The surface this nanobody covers on the ribonuclease VapC from Actinomycetes is mostly helical, with nonpolar side chains lying among charged and polar ones. Nothing here is measured: structures and outcomes alike are computed predictions.

Target: MIYLLDTSGLVRLLRDPKLQSAWHDAIDAGAIASCYVQRTEFLYNARNRREYDEIAEMFSDLYPDAAVPKNAGRWVSAVQHRMAQAGEHRRASAVHLVIAATAAHHGLTVLHDDADYSTVARHASDLNEHNIHDVV

Starting nanobody: EVQLVESGGGLVQPGRSLTLSCAASGFTSSTNNMGWYRQAPGKQRELVAAIVLMYEVYADSVKGRFTISRDNAKNSIYLQMNSLRPEDTALYYCARLPRGSLYGPPAYWGQGTQVTVSS

The predicted pose of the binder on its target:
Amino acid sequence: MIYLLDTSGLVRLLRDPKLQSAWHDAIDAGAIASCYVQRTEFLYNARNRREYDEIAEMFSDLYPDAAVPKNAGRWVSAVQHRMAQAGEHRRASAVHLVIAATAAHHGLTVLHDDADYSTVARHASDLNEHNIHDVV
Amino acid sequence: EVQLVESGGGLVQPGRSLTLSCAASGFTSSTNNMGWYRQAPGKQRELVAAIVLMYEVYADSVKGRFTISRDNAKNSIYLQMNSLRPEDTALYYCARLPRGSLYGPPAYWGQGTQVTVSS
Repeated sequence: MIYLLDTSGLVRLLRDPKLQSAWHDAIDAGAIASCYVQRTEFLYNARNRREYDEIAEMFSDLYPDAAVPKNAGRWVSAVQHRMAQAGEHRRASAVHLVIAATAAHHGLTVLHDDADYSTVARHASDLNEHNIHDVV
Repeated sequence: EVQLVESGGGLVQPGRSLTLSCAASGFTSSTNNMGWYRQAPGKQRELVAAIVLMYEVYADSVKGRFTISRDNAKNSIYLQMNSLRPEDTALYYCARLPRGSLYGPPAYWGQGTQVTVSS
């Protein structure tokens, strides 16, 4: 696993065929992980049971689990406090910070289309983030 | 066993419309996505349109002219092709794809239906 998926990145992969083509090898290799907080956030959008099951099976098939660490709250509080000292704490939601904590814990890079992750990374030297449009 | 049967192809004049249908039969997972691909002579098979979870996606060359739709009760997908051009001439395939994927080998292919656009 190399990346941890944010919902903003997932929406791009689902809606942009050229972008999914560019990331195809990484998806097939299981290099892009997901954590339960991001999966729950995305699953909220399912309109019925059938869609819910389809999305859940997609995560099971394509995006391996990365466990949210037991100590995520400590990392999140420390980073948010540093962001507050710079007047930037409102730039990251609770979900952003938990995803970032999970990525930092596992040495994964957050894969996103949300500039707020670059804001978080300015306050967390152990966080790497990658905009999904910058294809590797 | 799963079968995908395309229909609706034919010879049409430029600027006209055609509707392709694909009926799936047999047991399939509810999480399989379906889409339309095409192959022109001497070219690789390319995506035309697909339903990926709750999203409809299109190749740039067909946006605004083609519309994909799905009827879950009939286990079918459709491709409405408007304003057809000679460069749309191809063998059109229905395919079932892994969930959330537009790439990789589809789990199942149809036999294909020919669309020919010429004066």

Each round makes swaps in the binder on top of the baseline, the best design so far. Swapped residues are always the binder's, and the partners they touch are the target's.

Round 1 is T31H+M54H. T31 in CDR1 has no steady partner; M54 in CDR2 touches target I55. With these applied, predicted binding is reduced. H54 trades I55 for R47 and hydrogen bonds to E51, perhaps a poor exchange for nonpolar contact. H31 stays unengaged.

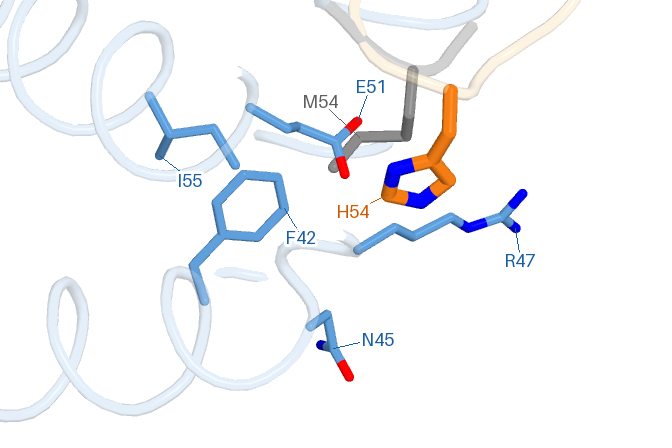
M54H near target R47, E51 and I55, with the old side chain gray, the new one orange and target residues blue. Here and below, any dashes link polar atoms that lie close in one sampled model; some don't hold up in repeat predictions, and the text doesn't count them.

Round 2 is S30Q+T31S+Y103F. S30 grazes target R50 and E54, T31 is free, and Y103 in CDR3 rests against S21 and H24. The variant is modelled on par with the baseline, which stays. F103 keeps H24, suggesting the hydroxyl is dispensable. New hydrogen bonds to Q20, R50 and E54 bring no net gain.

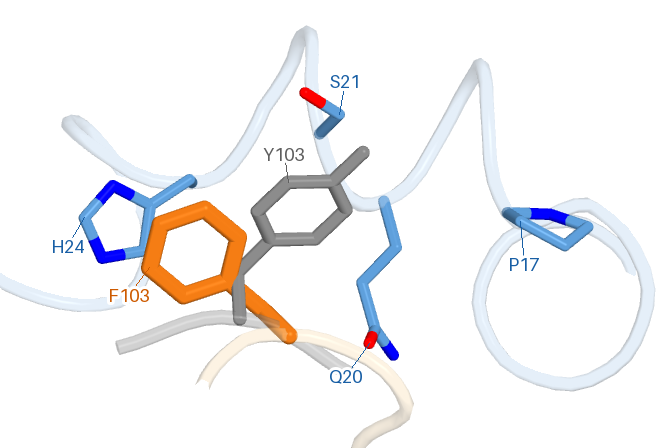
Y103F near target Q20, S21 and H24.

Round 3 is Y55N+L102K+Y103L. Y55 lies against target L14 and R15, L102 against P17 and Q20, and Y103 against S21 and H24. With these swaps, predicted binding weakens sharply. The binder cannot be placed reliably, so its new contacts are unknown.

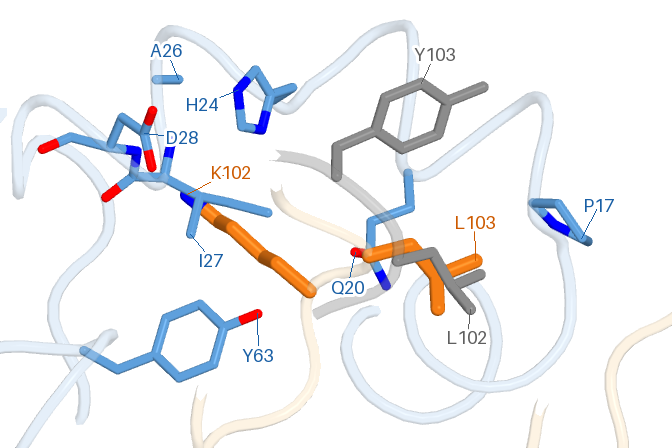
L102K+Y103L, overlaid on the earlier pose, near target P17, Q20 and H24.

Round 4 is L53T+M54F. L53 touches target L14, E54, I55 and M58; M54 shares I55. This variant's computed binding is weaker than the baseline's. T53 gains F42 but loses E54 and M58, while F54 spreads across F42, N45, A46, E51 and I55. The binder may shift, since its framework loses target P17 and K18.

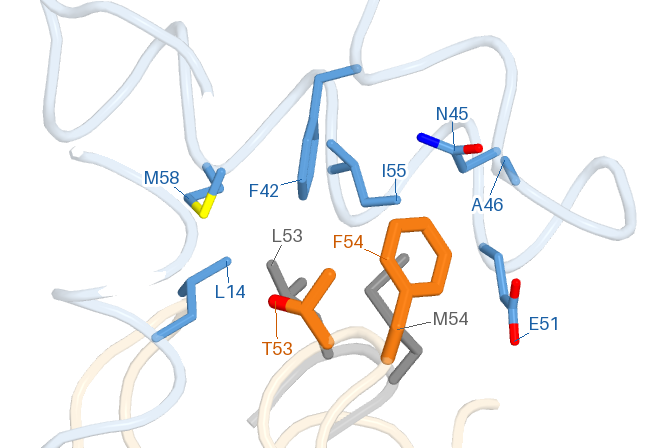
L53T+M54F near target L14, F42 and I55.

Round 5 is T31I+M54I+Y103G. T31 is free, M54 touches target I55, and Y103 touches S21 and H24. With these applied, binding is expected to fall. I31 finds no partner, I54 moves to E51, and G103 loses H24. Binder L102 also loses its backbone hydrogen bond to Q20, possibly because glycine loosens the loop.

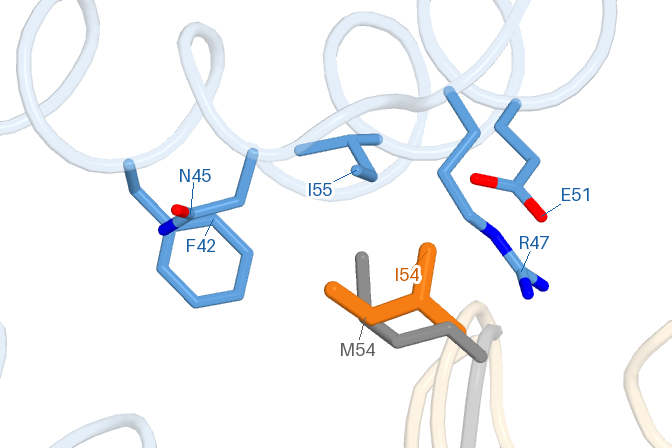
M54I near target E51 and I55.

Round 6 is S101K+Y103R. S101 brushes target Q20; Y103 touches S21 and H24. The variant performs worse than the baseline in prediction. K101 reaches Q20 and L62 and forms a salt bridge with D28, while R103 keeps only H24. The charge pair may not repay the lost ring.

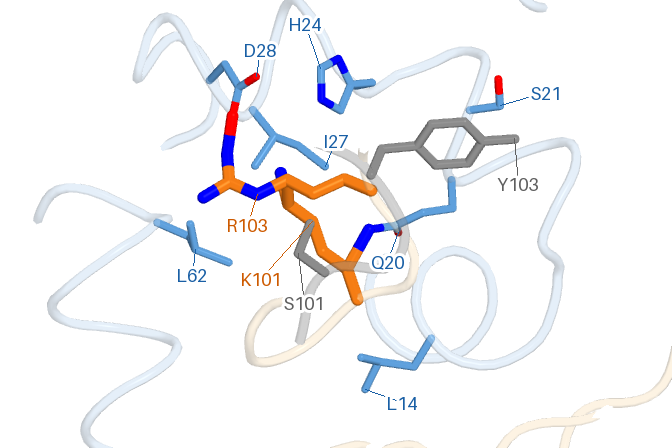
S101K+Y103R near target H24, D28 and L62.

Round 7 is N33F+S101Q. N33 in CDR1 has no steady partner, and S101 brushes target Q20. With this pair, predicted binding improves, making a new baseline. F33 grazes E54 and Q101 meets L62. Binder V52, L53 and Y55 gain target L14, F42 and V11, respectively, so better seating of CDR2 may explain the result.

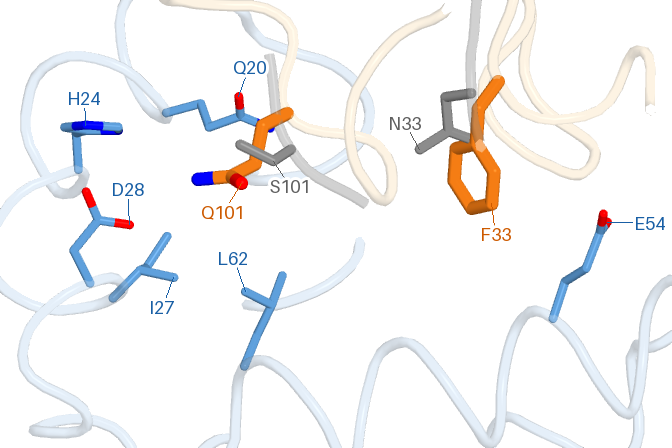
N33F+S101Q near target Q20, E54 and L62.

Round 8 is F33Y+Y55D. F33 grazes target E54; Y55 covers V11, L14 and R15. Computed binding is far weaker than the baseline's, and no dependable arrangement emerges. A short, charged aspartate probably suits the nonpolar V11 and L14 poorly, though F33Y may contribute.

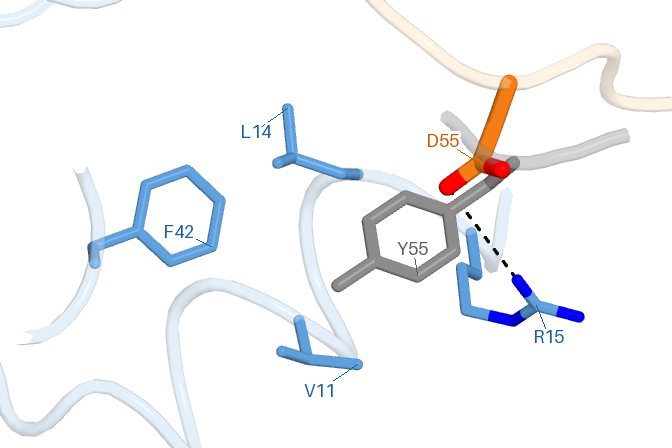
Y55D near target V11, L14 and R15.

Round 9 is L53R+G100P. L53 touches target F42 and I55, and the G100 backbone hydrogen-bonds to Q20. With these applied, predicted binding is greatly reduced, and the binder's placement is uncertain. Either swap could be responsible: arginine brings charge to a nonpolar patch, and proline restricts the backbone and removes its amide hydrogen.

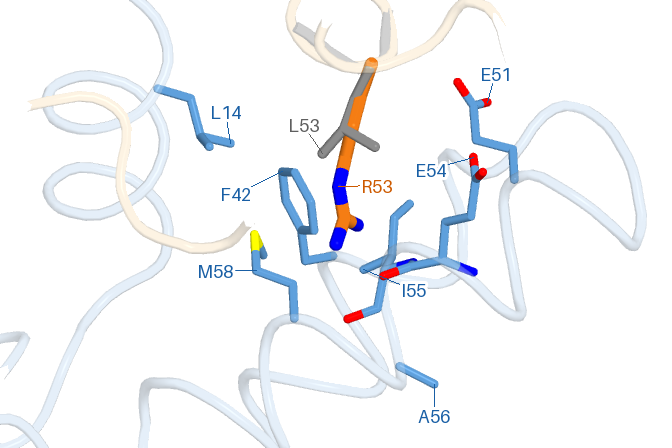
L53R, overlaid on the earlier pose, near target F42 and I55.

Round 10 is V52L+L53V. V52 touches target L14; L53 touches F42 and I55. The variant is modelled as far worse than the baseline. L52 keeps L14, but V53 loses F42, and binder Y55 loses V11. Both swaps remain hydrophobic, so shape probably matters here as well.

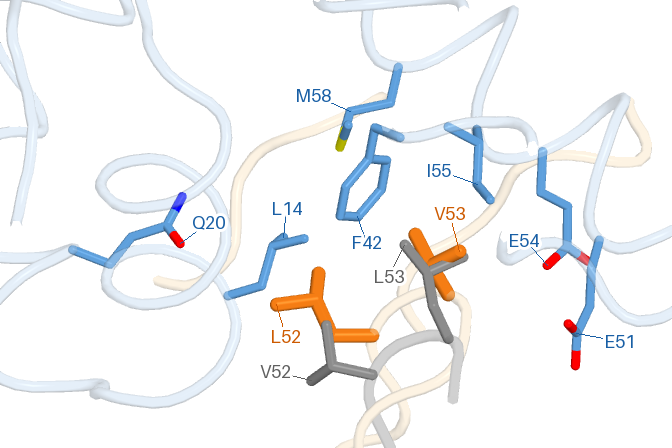
V52L+L53V near target L14, F42 and I55.

Round 11 is R99Y+L102F+A107G, all in CDR3. R99 forms salt bridges with target E57 and D61, L102 touches P17 and Q20, and A107 is free. With these swaps, predicted binding improves, and all three enter the baseline. Y99 lies along E57, M58, D61 and L62, hydrogen-bonding to D61. F102 keeps the leucine's contacts, and G107 has none. Covering the nonpolar M58 and L62 may outweigh the salt bridges, but no swap is isolated.

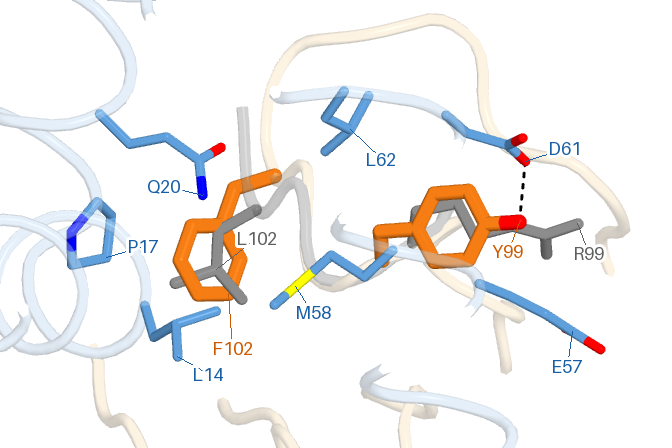
R99Y+L102F near target P17, Q20, M58, D61 and L62.

Round 12 is S30N+Y99S. S30 touches target R50 and hydrogen-bonds to E54; Y99 spans E57, M58, D61 and L62. Computed binding is on par with that of the baseline, which stays. N30 keeps the E54 bond, and S99 keeps M58, L62 and the D61 bond, suggesting the ring is unnecessary.

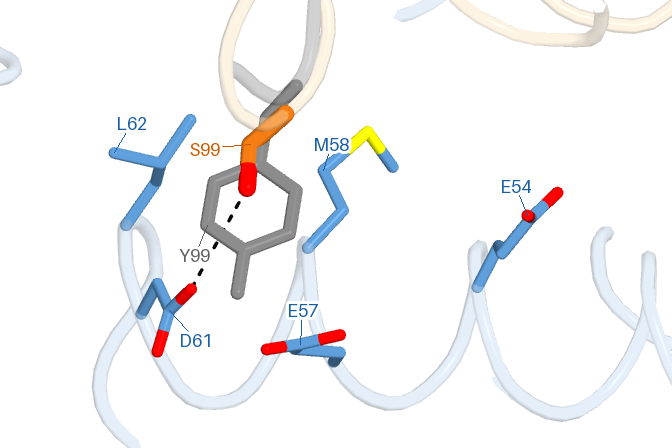
Y99S near target M58, D61 and L62.

Round 13 is V52K+V57A. V52 touches target L14; V57 touches R15 and P17. With these applied, binding is expected to fall steeply. K52 still meets L14, while A57 loses R15. Charge beside a leucine and thinner packing are both plausible costs.

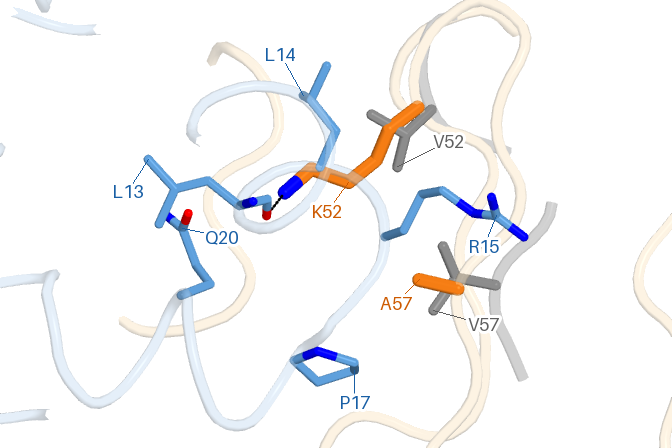
V52K+V57A near target L14, R15 and P17.

Round 14 is T28N+S30K+L53P. T28 and S30 hydrogen-bond to target R50 and E54, respectively. L53 touches F42 and I55 and has a backbone hydrogen bond with R47. The variant performs worse than the baseline in prediction. These bonds all disappear, and P53 exchanges F42 for L14, so the cost may be spread over both loops.

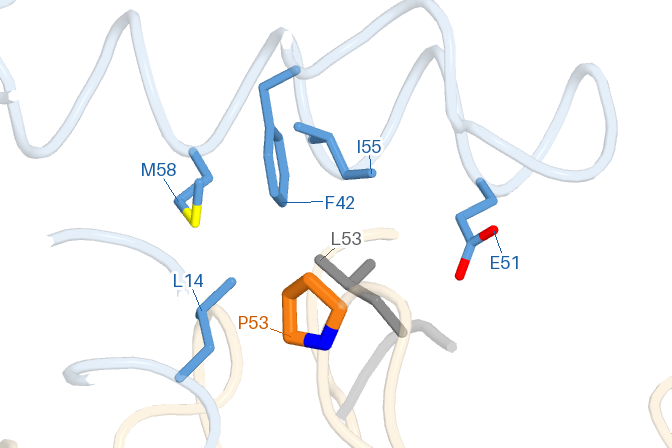
L53P near target L14, F42 and I55.

Round 15 is F33M+Y55G. F33 grazes target E54; Y55 covers V11, L14 and R15. With this pair, predicted binding weakens greatly. No trustworthy complex results, plausibly because glycine leaves nothing to cover that patch.

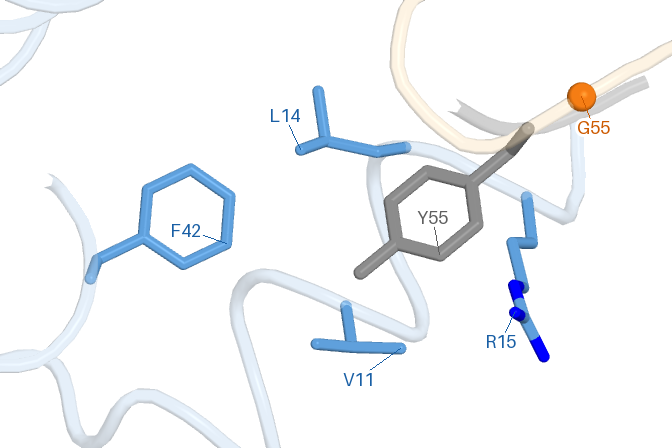
Y55G near target V11, L14 and R15.

Round 16 is Y55R+V57L. Y55 covers target V11, L14 and R15; V57 touches R15 and P17. Computed binding is far weaker than the baseline's, and the new contacts are unresolved. Losing the ring and placing positive charge near R15 could both hurt, as could the bulkier leucine.

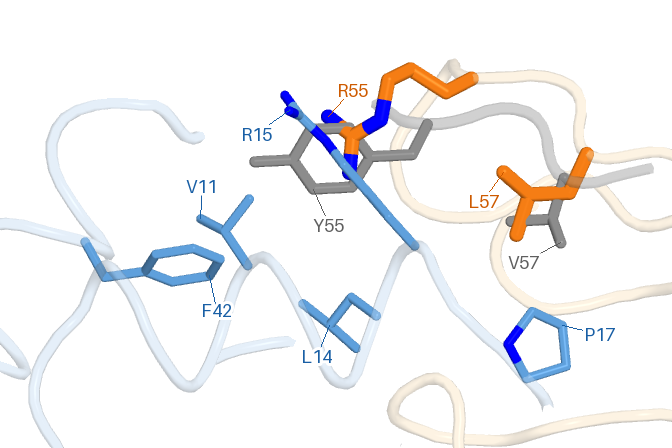
Y55R+V57L near target L14, R15 and P17.

Round 17 is Y99S+P106A. Y99 spans target E57, M58, D61 and L62; P106 has no steady partner. With these applied, predicted binding is enhanced, and the variant becomes the baseline. S99 keeps only M58 and L62, A106 is free, and binder T28 and D60 lose their bonds to target R50 and K18. The contacts do not explain the gain. Since Y99S was neutral alongside S30N, removing the proline may help CDR3 settle.

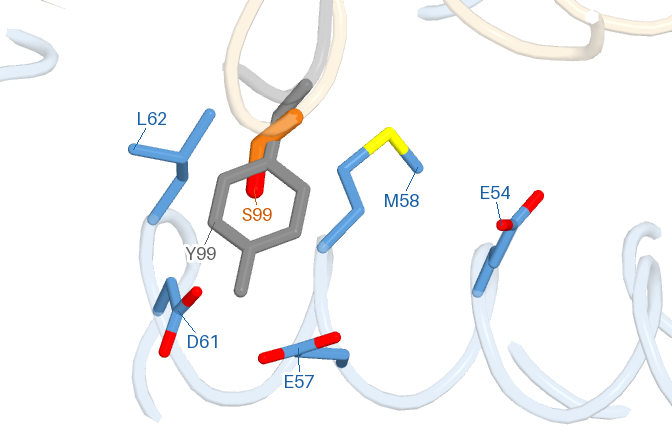
Y99S near target E57, M58, D61 and L62.

The best design overall carries N33F+R99S+S101Q+L102F+P106A+A107G. It is predicted to bind far better than the start, with a confidently modelled interface.

Final nanobody: EVQLVESGGGLVQPGRSLTLSCAASGFTSSTNFMGWYRQAPGKQRELVAAIVLMYEVYADSVKGRFTISRDNAKNSIYLQMNSLRPEDTALYYCARLPSGQFYGPAGYWGQGTQVTVSS

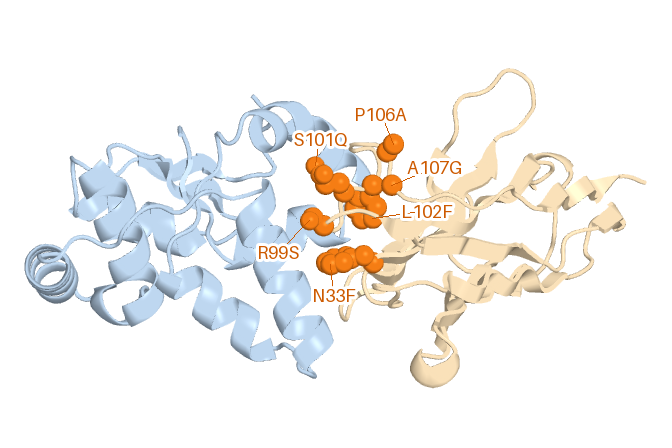
The final complex, with the target pale blue, the binder pale orange and side chains that differ from the start as orange spheres.

The predictions favor a closely fitted, largely nonpolar CDR2: binder V52 on target L14, L53 on F42 and I55, aromatic Y55 over V11, L14 and R15, and V57 on R15 and P17. Every variant that alters these positions or binder M54 fares worse, though always with several swaps at once.

In CDR3, they favor uncharged residues at 99 and 101 reaching the target's M58 and L62 patch, with serine sufficient at 99. They also favor binder G100 and a hydrophobic residue at 102, both making backbone hydrogen bonds with target Q20, and an aromatic residue at 103. In CDR1, small polar S29, S30 and N32 hydrogen-bond to target R50 or E54, while binder F33 rests against E54.

The changes to avoid are added charge or altered shape in CDR2, proline at 53 or 100, and loss of the ring at 55. Salt bridges appear less important than keeping the target's nonpolar patches covered.